The starting design is an antibody Fv directed at a proteasome assembly chaperone family protein from a Candidatus Bathyarchaeota archaeon.

Target: MSLKFSEKTVTIEEKTLHGSICELENAVLAFFWVGEKPKLGGLSVTLPDRSSSQLLGDRGEMLSRMIGERIASGFDKIALVSTNLPMGFEGKPVLGLLNELLNDGKE

Starting design: VH: QVQLVQSGAEVKKPGASVKVSCKAFGYSFTYFHIHWVRQAPGQGLEWVGWIIPYNGKANYAQKFQGRVTMTRDTSISTAYMELSRLRSDDTAVYYCARFNFVTESFDIWGQGTMVTVSS VL: DIQMTQSPSSVSASVGDRVTIACRASESLGSYFNWYQQRPGKAPQLLIYAISNLQSGVPSRFSGSGSGTDFTLTINSLQPEDFATYYCQQVKSFPLTFGGGTKLEIK

Structure prediction before any mutation:
Amino acid sequence: MSLKFSEKTVTIEEKTLHGSICELENAVLAFFWVGEKPKLGGLSVTLPDRSSSQLLGDRGEMLSRMIGERIASGFDKIALVSTNLPMGFEGKPVLGLLNELLNDGKE
Amino acid sequence: QVQLVQSGAEVKKPGASVKVSCKAFGYSFTYFHIHWVRQAPGQGLEWVGWIIPYNGKANYAQKFQGRVTMTRDTSISTAYMELSRLRSDDTAVYYCARFNFVTESFDIWGQGTMVTVSS
Amino acid sequence: DIQMTQSPSSVSASVGDRVTIACRASESLGSYFNWYQQRPGKAPQLLIYAISNLQSGVPSRFSGSGSGTDFTLTINSLQPEDFATYYCQQVKSFPLTFGGGTKLEIK
Repeated sequence: MSLKFSEKTVTIEEKTLHGSICELENAVLAFFWVGEKPKLGGLSVTLPDRSSSQLLGDRGEMLSRMIGERIASGFDKIALVSTNLPMGFEGKPVLGLLNELLNDGKE
Repeated sequence: QVQLVQSGAEVKKPGASVKVSCKAFGYSFTYFHIHWVRQAPGQGLEWVGWIIPYNGKANYAQKFQGRVTMTRDTSISTAYMELSRLRSDDTAVYYCARFNFVTESFDIWGQGTMVTVSS
Repeated sequence: DIQMTQSPSSVSASVGDRVTIACRASESLGSYFNWYQQRPGKAPQLLIYAISNLQSGVPSRFSGSGSGTDFTLTINSLQPEDFATYYCQQVKSFPLTFGGGTKLEIK
């Protein structure tokens, strides 16, 4: 029995943004990073009631918490979200990639 | 093709119940919420309620509380809305719509189910 | 409940015209605001989400703007397929509410 991650990428201004999600029975794990190799970045946990905590990274790292609130509210599960992105990287492409991960038409 | 396909038109008498189905195709049914919206002839859109397909939790507009039940069967990717104690002013087209919580919008709509309540 | 007031309730216009449709909310919405198009006899379709983001497949002649309580849908260079009813929607709080609609008719 193994964890199964869905993965997608998008290229923005010659940078490759990666997104990966794994749904557990009681949680969703999501990882976003720029670059070839996966990297852990700002890390947050969010409960279904939208209470959240930043576990790693700068307390001003709003993107992982924003994504986590949407995932936790949407799935009604715990969300664990990591973002490792260059300074000033816009959040809209990350939300777009999350949307593509959720809309994967393989079913 | 991502789509929602609803059951066919219904004609009911006052006091009866109706159950409308909404089958999802082309996406992971449990990843998105299903909302129900109705439209009386010649009128605007009225929100009825919503369900989380993953766990079956539902919430209803206060106007419908006690008369509406929303359920789903995840094995066939289908949501249901049942409205009881029908009145003539329940005559409307009933839509299911997928709520995308990333965009926070109804990005896919079913074709609608006409429910006519008449004596 | 958040009340959504659209104006005008109807408008007559010709192909090629520019049309604006207004929507006012009874309280500030942030970005929790969408526009839908409903052609005669059809289900509504998402047009614009989060005030100004065009849904995939929506022509660039549509644009959305606004903030706080005041929002505008603009259609540049009307096409025959644009004659429809347009609804605004808030998704800030339950119950979710729609404006009363604006019917765009051929002149």

All structures here are models, and every effect on binding is computed from them rather than measured. H: and L: mark the binder's heavy and light chains, each numbered sequentially; unprefixed residues belong to the target.

CDR-H3 lies against the target's helices, with H:Phe101 on Arg70, Gly74, Phe75 and Leu102, and H:Val102 on Leu95, Leu98 and Asn99. CDR-H1 adds aromatic packing, CDR-H2 reaches the Asp76–Lys77 loop, and the light chain hydrogen-bonds to Lys92. Each candidate is made from, and compared with, the best design so far, called the incumbent.

Problem 1. Good or bad for binding: H:Ser28→Arg with L:Asn53→Asp?

Solution. Good, by prediction, and both are carried forward. H:Ser28 only grazes Glu107, whereas the longer arginine lies against Gly105 and Lys106. L:Asp53 turns the hydrogen bond with Lys92 into a salt bridge, while H:Phe32 loses contact with Asn103. Either substitution, or both, could supply the gain.

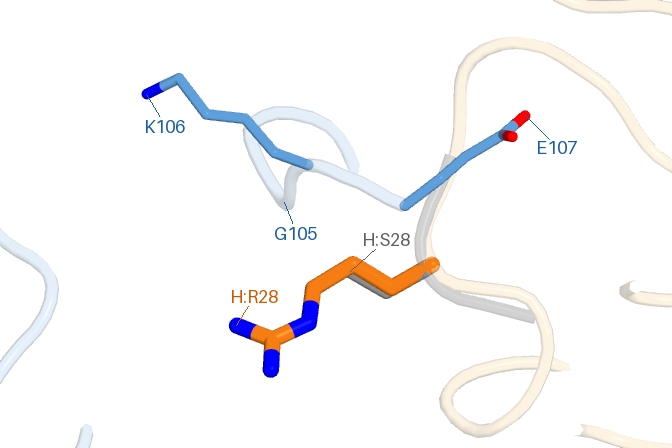
H:Ser28→Arg near Gly105, Lys106 and Glu107, with the old side chain gray, the new one orange and target residues blue. Each close-up shows one of several predicted models, with close polar atoms joined by dashes; the text counts only contacts that most of the models share.

Problem 2. Would you expect H:Tyr31→Asn to help this binder engage the target?

Solution. No, it should hinder engagement. This CDR-H1 tyrosine rests on Glu23, Phe75 and Leu102 and hydrogen-bonds to Glu23. Asparagine keeps the two hydrophobic neighbours and bonds to the Leu102 backbone, but Glu23 is lost and H:Phe101 parts from Ile71. A small amide apparently cannot replace the broad ring.

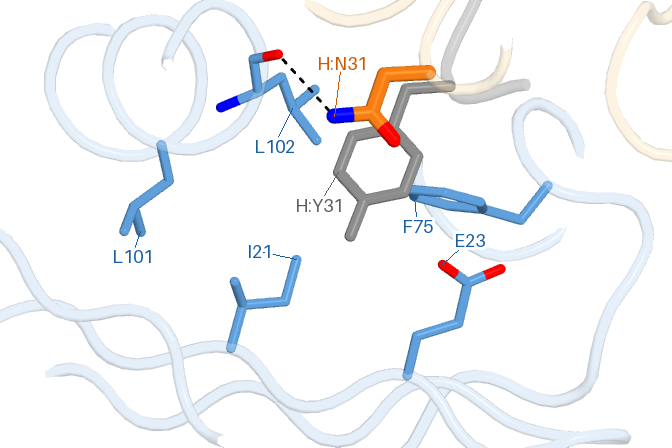
H:Tyr31→Asn beside Glu23, Phe75 and Leu102.

Problem 3. Would you expect H:Tyr31→Phe with H:Phe32→Pro to destabilise the complex?

Solution. Yes, severe destabilisation is predicted. No reliable bound structure emerges, so the new contacts are unknown. Phenylalanine lacks the hydroxyl that bonds to Glu23, while proline removes a ring from Leu102 and may distort CDR-H1. Their effects cannot be separated.

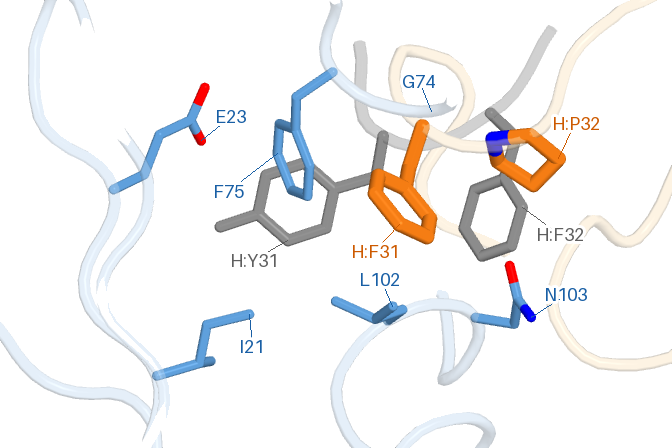
H:Tyr31→Phe and H:Phe32→Pro with Glu23, Phe75, Leu102 and Asn103.

Problem 4. Is the candidate with H:Arg28→Ser and H:Arg98→Ser worse at binding than the incumbent?

Solution. Yes, it is predicted to be far worse. In the incumbent, H:Arg28 touches Gly105 and Lys106, and H:Arg98, at the base of CDR-H3, hydrogen-bonds to Asn103. Serines are probably too short for either role, though the candidate cannot be placed well enough to check.

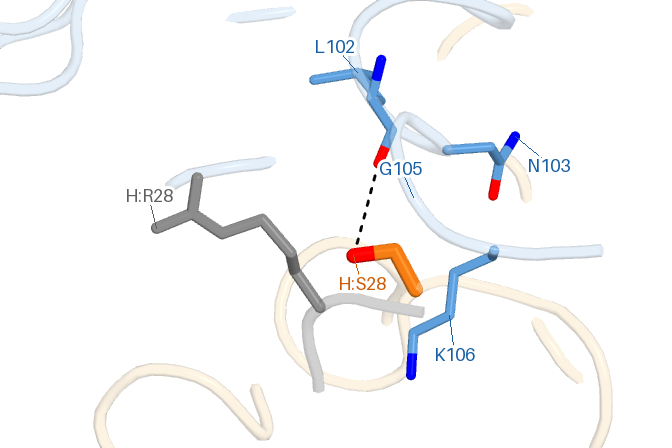
H:Arg28→Ser near Asn103, Gly105 and Lys106.

Problem 5. What is the expected binding outcome of H:Ile52→Met with H:Tyr54→Arg?

Solution. Probably improved binding, and this candidate becomes the incumbent. In CDR-H2, methionine rests against Asp76 as isoleucine does. H:Tyr54 touches Lys77 and bonds to the Glu25 backbone; arginine instead contacts Phe75 and forms a salt bridge with Glu23, which H:Tyr31 releases. The new charge pair may outweigh repulsion from nearby Lys77, but neither substitution is tested alone.

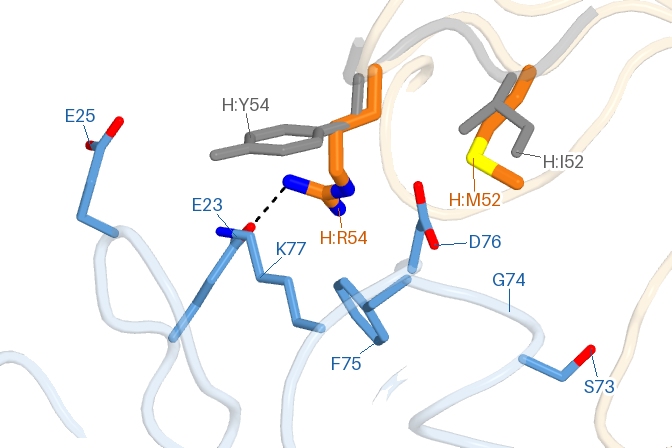
H:Tyr54→Arg and H:Ile52→Met with Glu23, Glu25, Phe75, Asp76 and Lys77.

Problem 6. Good or bad for binding: H:Arg54→Ile with H:Arg98→Leu?

Solution. Very bad, according to the prediction. The model finds no convincing placement. Aliphatic side chains can supply neither the salt bridge from H:Arg54 to Glu23 nor the hydrogen bond from H:Arg98 to Asn103. This candidate and candidate 4 both lose H:Arg98, which suggests, without proving, that it matters.

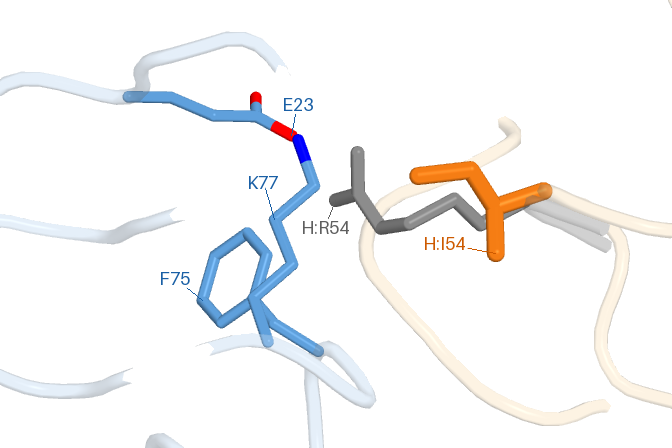
H:Arg54→Ile laid onto the earlier design's pose, near Glu23, Phe75 and Lys77.

Problem 7. Would you expect H:Phe32→Met with H:Val102→Ile to help engagement?

Solution. No, predicted engagement seems unaffected, so the incumbent stays. Methionine keeps the phenylalanine's contact with Leu102 but loses Asn103. Isoleucine preserves valine's packing and backbone hydrogen bond to Arg70, and also reaches Leu102. Both hydrophobic replacements may be tolerated, or their effects may cancel.

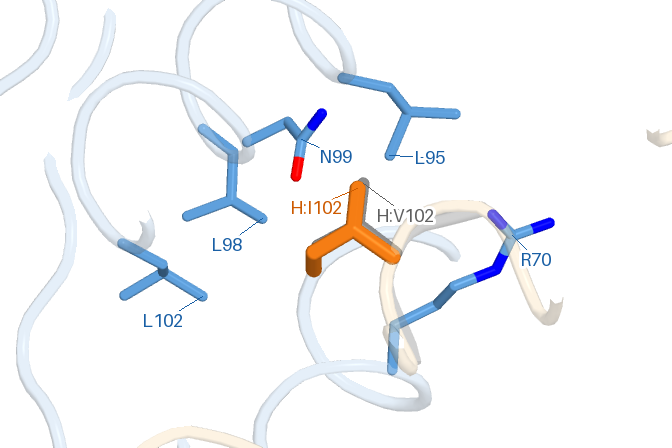
H:Val102→Ile among Arg70, Leu95, Leu98, Asn99 and Leu102.

Problem 8. Would you expect H:Arg28→Asn to destabilise the complex?

Solution. No, modelled stability stays about the same, and arginine is retained. In this incumbent it hydrogen-bonds to Ser6 and touches Glu107, whereas asparagine merely brushes Gly105 and Lys106. Elsewhere, H:Glu104 gains a salt bridge with Arg70 and H:Phe32 loses Asn103. The arginine's partners vary between models, suggesting a loose, peripheral contact.

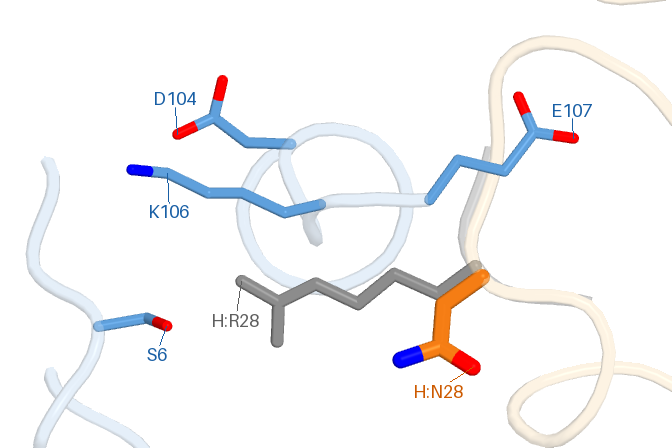
H:Arg28→Asn near Ser6, Lys106 and Glu107.

Problem 9. Is the candidate with H:Tyr27→Ser and H:Arg54→Leu worse at binding than the incumbent?

Solution. Yes, it is computed to be worse. Tyrosine and serine both only skim the target's C-terminal tail. H:Leu54 lies against Phe75 and Lys77 but cannot pair with Glu23. Losing that salt bridge is a plausible cause, although H:Tyr27 might also support its own loop.

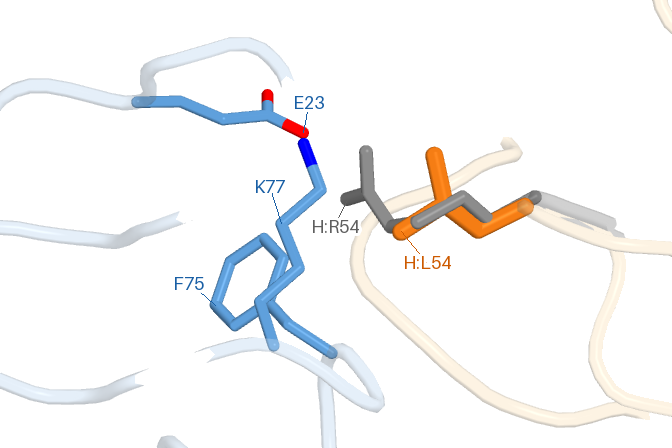
H:Arg54→Leu beside Glu23, Phe75 and Lys77.

Problem 10. What is the expected binding outcome of L:Asp53→Asn?

Solution. Probably unchanged binding, so aspartate stays. The salt bridge from CDR-L2 to Lys92 reverts to a hydrogen bond. A neutral polar partner seems sufficient, perhaps because water screens the charge pair.

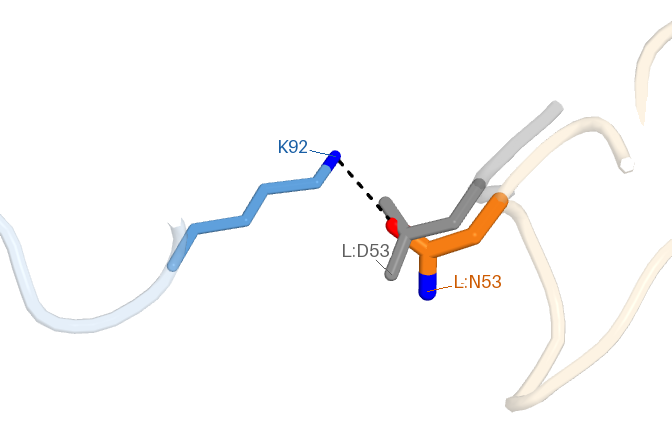
L:Asp53→Asn beside Lys92.

Problem 11. Good or bad for binding: H:His33→Ile with H:Phe106→Leu?

Solution. Bad, the model predicts. H:His33 sits against Gly74 and hydrogen-bonds to its backbone; isoleucine has no polar group to offer and makes no lasting contact. Neither H:Phe106 nor its replacement steadily touches the target. The lost bond may explain the result, but an indirect effect on CDR-H3 remains possible.

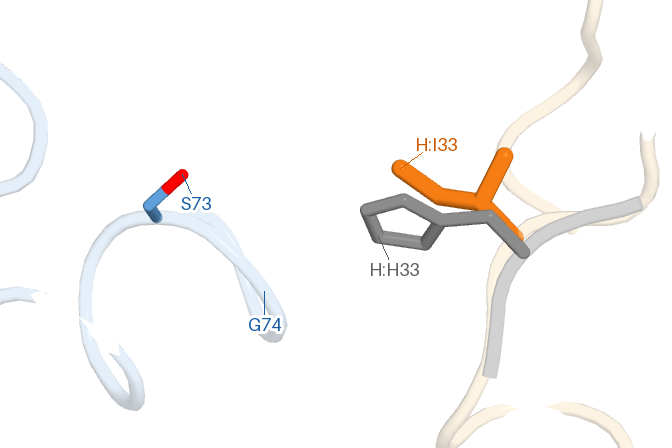
H:His33→Ile near Ser73 and Gly74.

Problem 12. Would you expect H:Arg28→Asn with H:Tyr31→Asp to help engagement?

Solution. No, it is expected to hinder engagement greatly. H:Asn28 gives up Ser6 and Glu107, and H:Asp31 only grazes Leu102, where tyrosine covers both Leu102 and Phe75. Since H:Arg28→Asn alone is neutral, aspartate is the likely cause: a short, charged side chain suits this hydrophobic patch poorly.

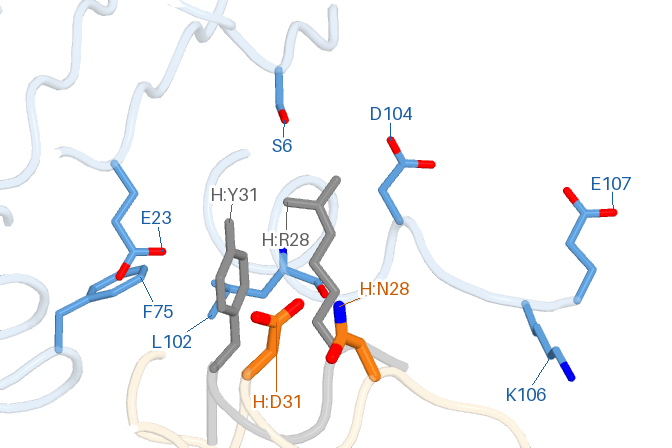
H:Tyr31→Asp and H:Arg28→Asn with Ser6, Glu23, Phe75, Leu102 and Glu107.

Problem 13. Would you expect H:His33→Glu with L:Asp53→Asn to destabilise the complex?

Solution. Yes, the modelled complex is strongly destabilised. L:Asn53 again trades the Lys92 salt bridge for a hydrogen bond, harmless on its own, which points to the glutamate. H:Glu33 loses Gly74, and H:Met52, H:Asn55 and H:Lys57 all let go of Asp76. An added negative charge may repel that aspartate.

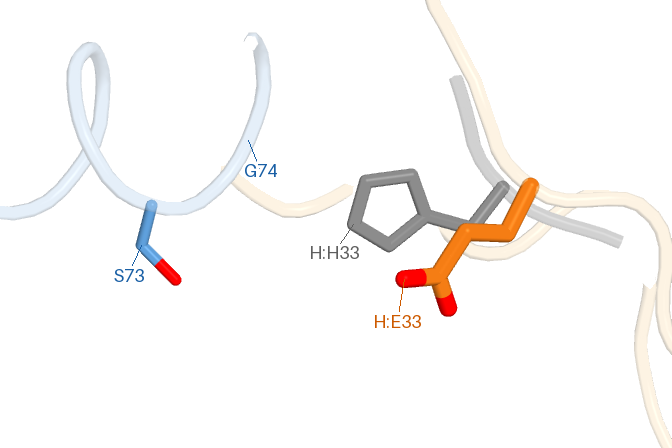
H:His33→Glu near Ser73 and Gly74.

Problem 14. Is the candidate with H:Met52→Arg and H:Val102→Gly worse at binding than the incumbent?

Solution. Yes, its predicted binding is much worse. There is no trustworthy structure to inspect. Glycine removes the side chain that meets Leu95, Leu98 and Asn99 and may loosen CDR-H3. Arginine could be too bulky for methionine's place against Asp76, despite its complementary charge. Either might be responsible.

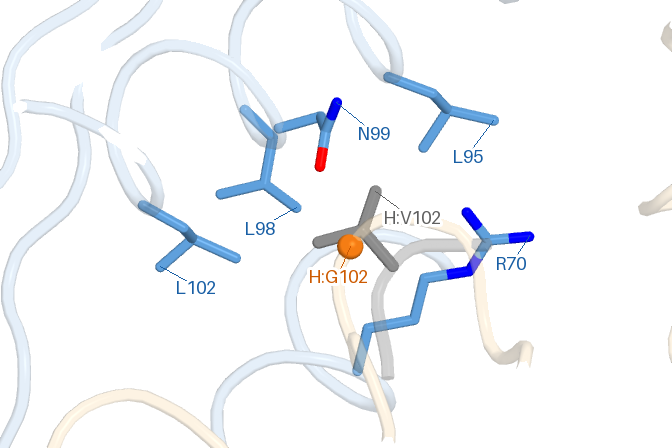
H:Val102→Gly among Arg70, Leu95, Leu98 and Asn99.

Problem 15. What is the expected binding outcome of L:Phe94→Asp?

Solution. Probably improved binding, and the substitution joins the incumbent. Neither residue at this CDR-L3 position makes a persistent target contact. H:Glu104 gains packing against Arg70, so the effect may be indirect, but the contacts do not really explain it.

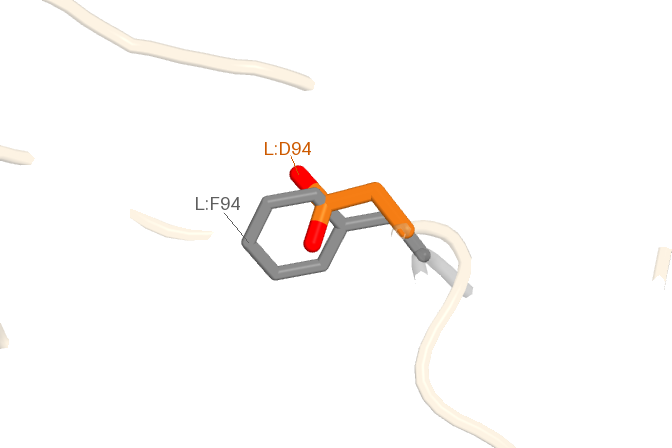
L:Phe94→Asp, with no target residue close enough to be drawn.

Problem 16. Good or bad for binding: H:Tyr31→Trp with H:Met52→Asp?

Solution. Bad, by a large predicted margin. Tryptophan keeps Phe75 and Leu102 and adds packing and a hydrogen bond with Glu23. However, H:Asp52 loses methionine's contact with Asp76, H:Phe32 leaves Asn103, and the hydrogen bonds from H:His33 to Gly74 and H:Asn55 to Asp76 disappear. Repulsion between the aspartates is plausible, though tryptophan's bulk could contribute.

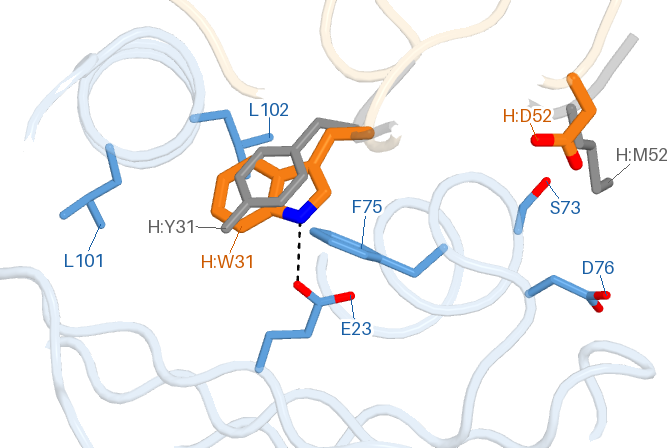
H:Tyr31→Trp and H:Met52→Asp with Glu23, Phe75, Asp76 and Leu102.

Problem 17. Would you expect H:Arg28→Asn with L:Lys92→Ser to help engagement?

Solution. No, computed engagement is about the same, and neither is kept. H:Arg28 rests on Glu107, while asparagine only skims Gly105, Lys106 and Glu107. In CDR-L3, neither lysine nor serine holds a target contact, so there seems little to lose.

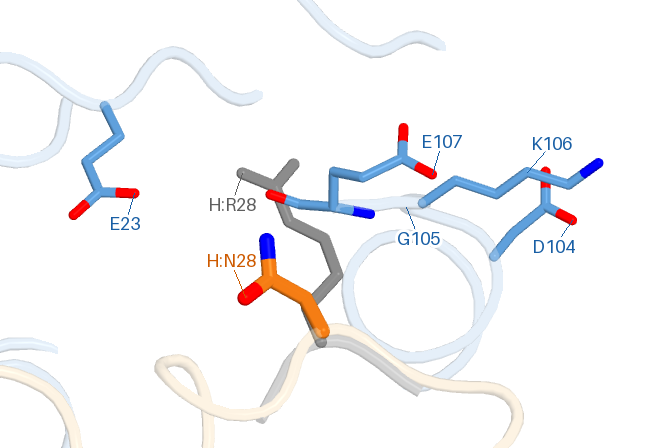
H:Arg28→Asn near Gly105, Lys106 and Glu107.

Problem 18. Would you expect H:Arg28→Asn with H:Tyr31→Asn to destabilise the complex?

Solution. Yes, destabilisation is predicted, and the incumbent stands. H:Asn28 exchanges the Glu107 contact for a backbone-to-backbone hydrogen bond with Asn103. H:Asn31 still touches Phe75 and Leu102 and bonds to the latter's backbone, while H:Arg54 gains packing on Glu23. As in candidate 2, new hydrogen bonding apparently fails to repay the loss of the ring.

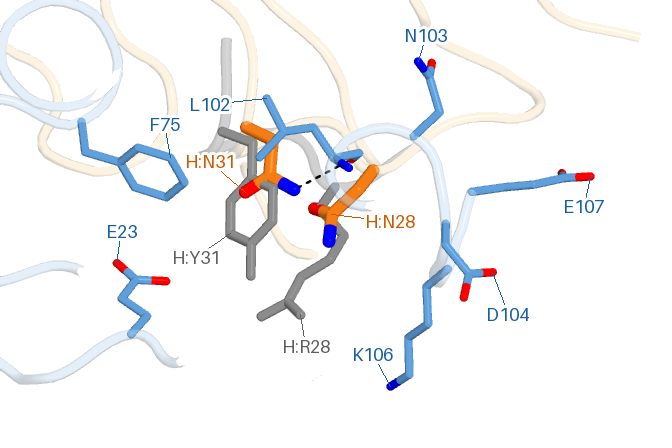
H:Arg28→Asn and H:Tyr31→Asn with Glu23, Phe75, Leu102, Asn103 and Glu107.

The best design overall is candidate 15, carrying H:Ser28→Arg, H:Ile52→Met, H:Tyr54→Arg, L:Asn53→Asp and L:Phe94→Asp. It is predicted to bind far better than the start, and its interface is modelled with confidence.

Final design: VH: QVQLVQSGAEVKKPGASVKVSCKAFGYRFTYFHIHWVRQAPGQGLEWVGWIMPRNGKANYAQKFQGRVTMTRDTSISTAYMELSRLRSDDTAVYYCARFNFVTESFDIWGQGTMVTVSS VL: DIQMTQSPSSVSASVGDRVTIACRASESLGSYFNWYQQRPGKAPQLLIYAISDLQSGVPSRFSGSGSGTDFTLTINSLQPEDFATYYCQQVKSDPLTFGGGTKLEIK

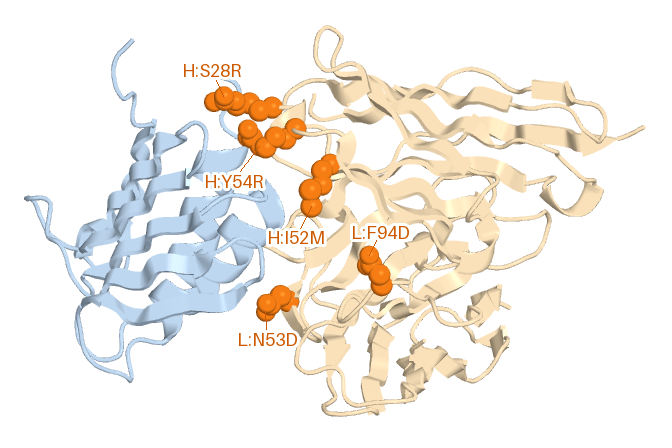
The whole final complex, with the target pale blue, the binder pale orange and side chains that differ from the start as orange spheres.

The predictions favor hydrophobic cover for Phe75, Leu95, Leu98 and Leu102, supplied by H:Tyr31, H:Phe32, H:Phe101 and H:Val102. The case for a large ring is clearest at H:Tyr31. H:Met32 and H:Ile102 are tolerated together, and the role of H:Phe101 is inferred from contacts alone.

Around that patch, they favor matched polar partners: H:His33 for the Gly74 backbone, H:Arg54 for Glu23, H:Arg98 for Asn103, and H:Asn55 for Asp76 alongside an uncharged H:Met52. Support for these comes from contacts and paired substitutions. At the edge, asparagine serves about as well as H:Arg28 or L:Asp53, and L:Asp94 is preferred to phenylalanine for unclear reasons.

The predictions argue against small polar replacements for H:Tyr31 and against acidic residues in place of H:Tyr31, H:His33 or probably H:Met52. Replacing H:Arg98, or introducing H:Pro32 or H:Gly102, also looks risky, since each appears only in candidates that cannot be reliably placed on the target.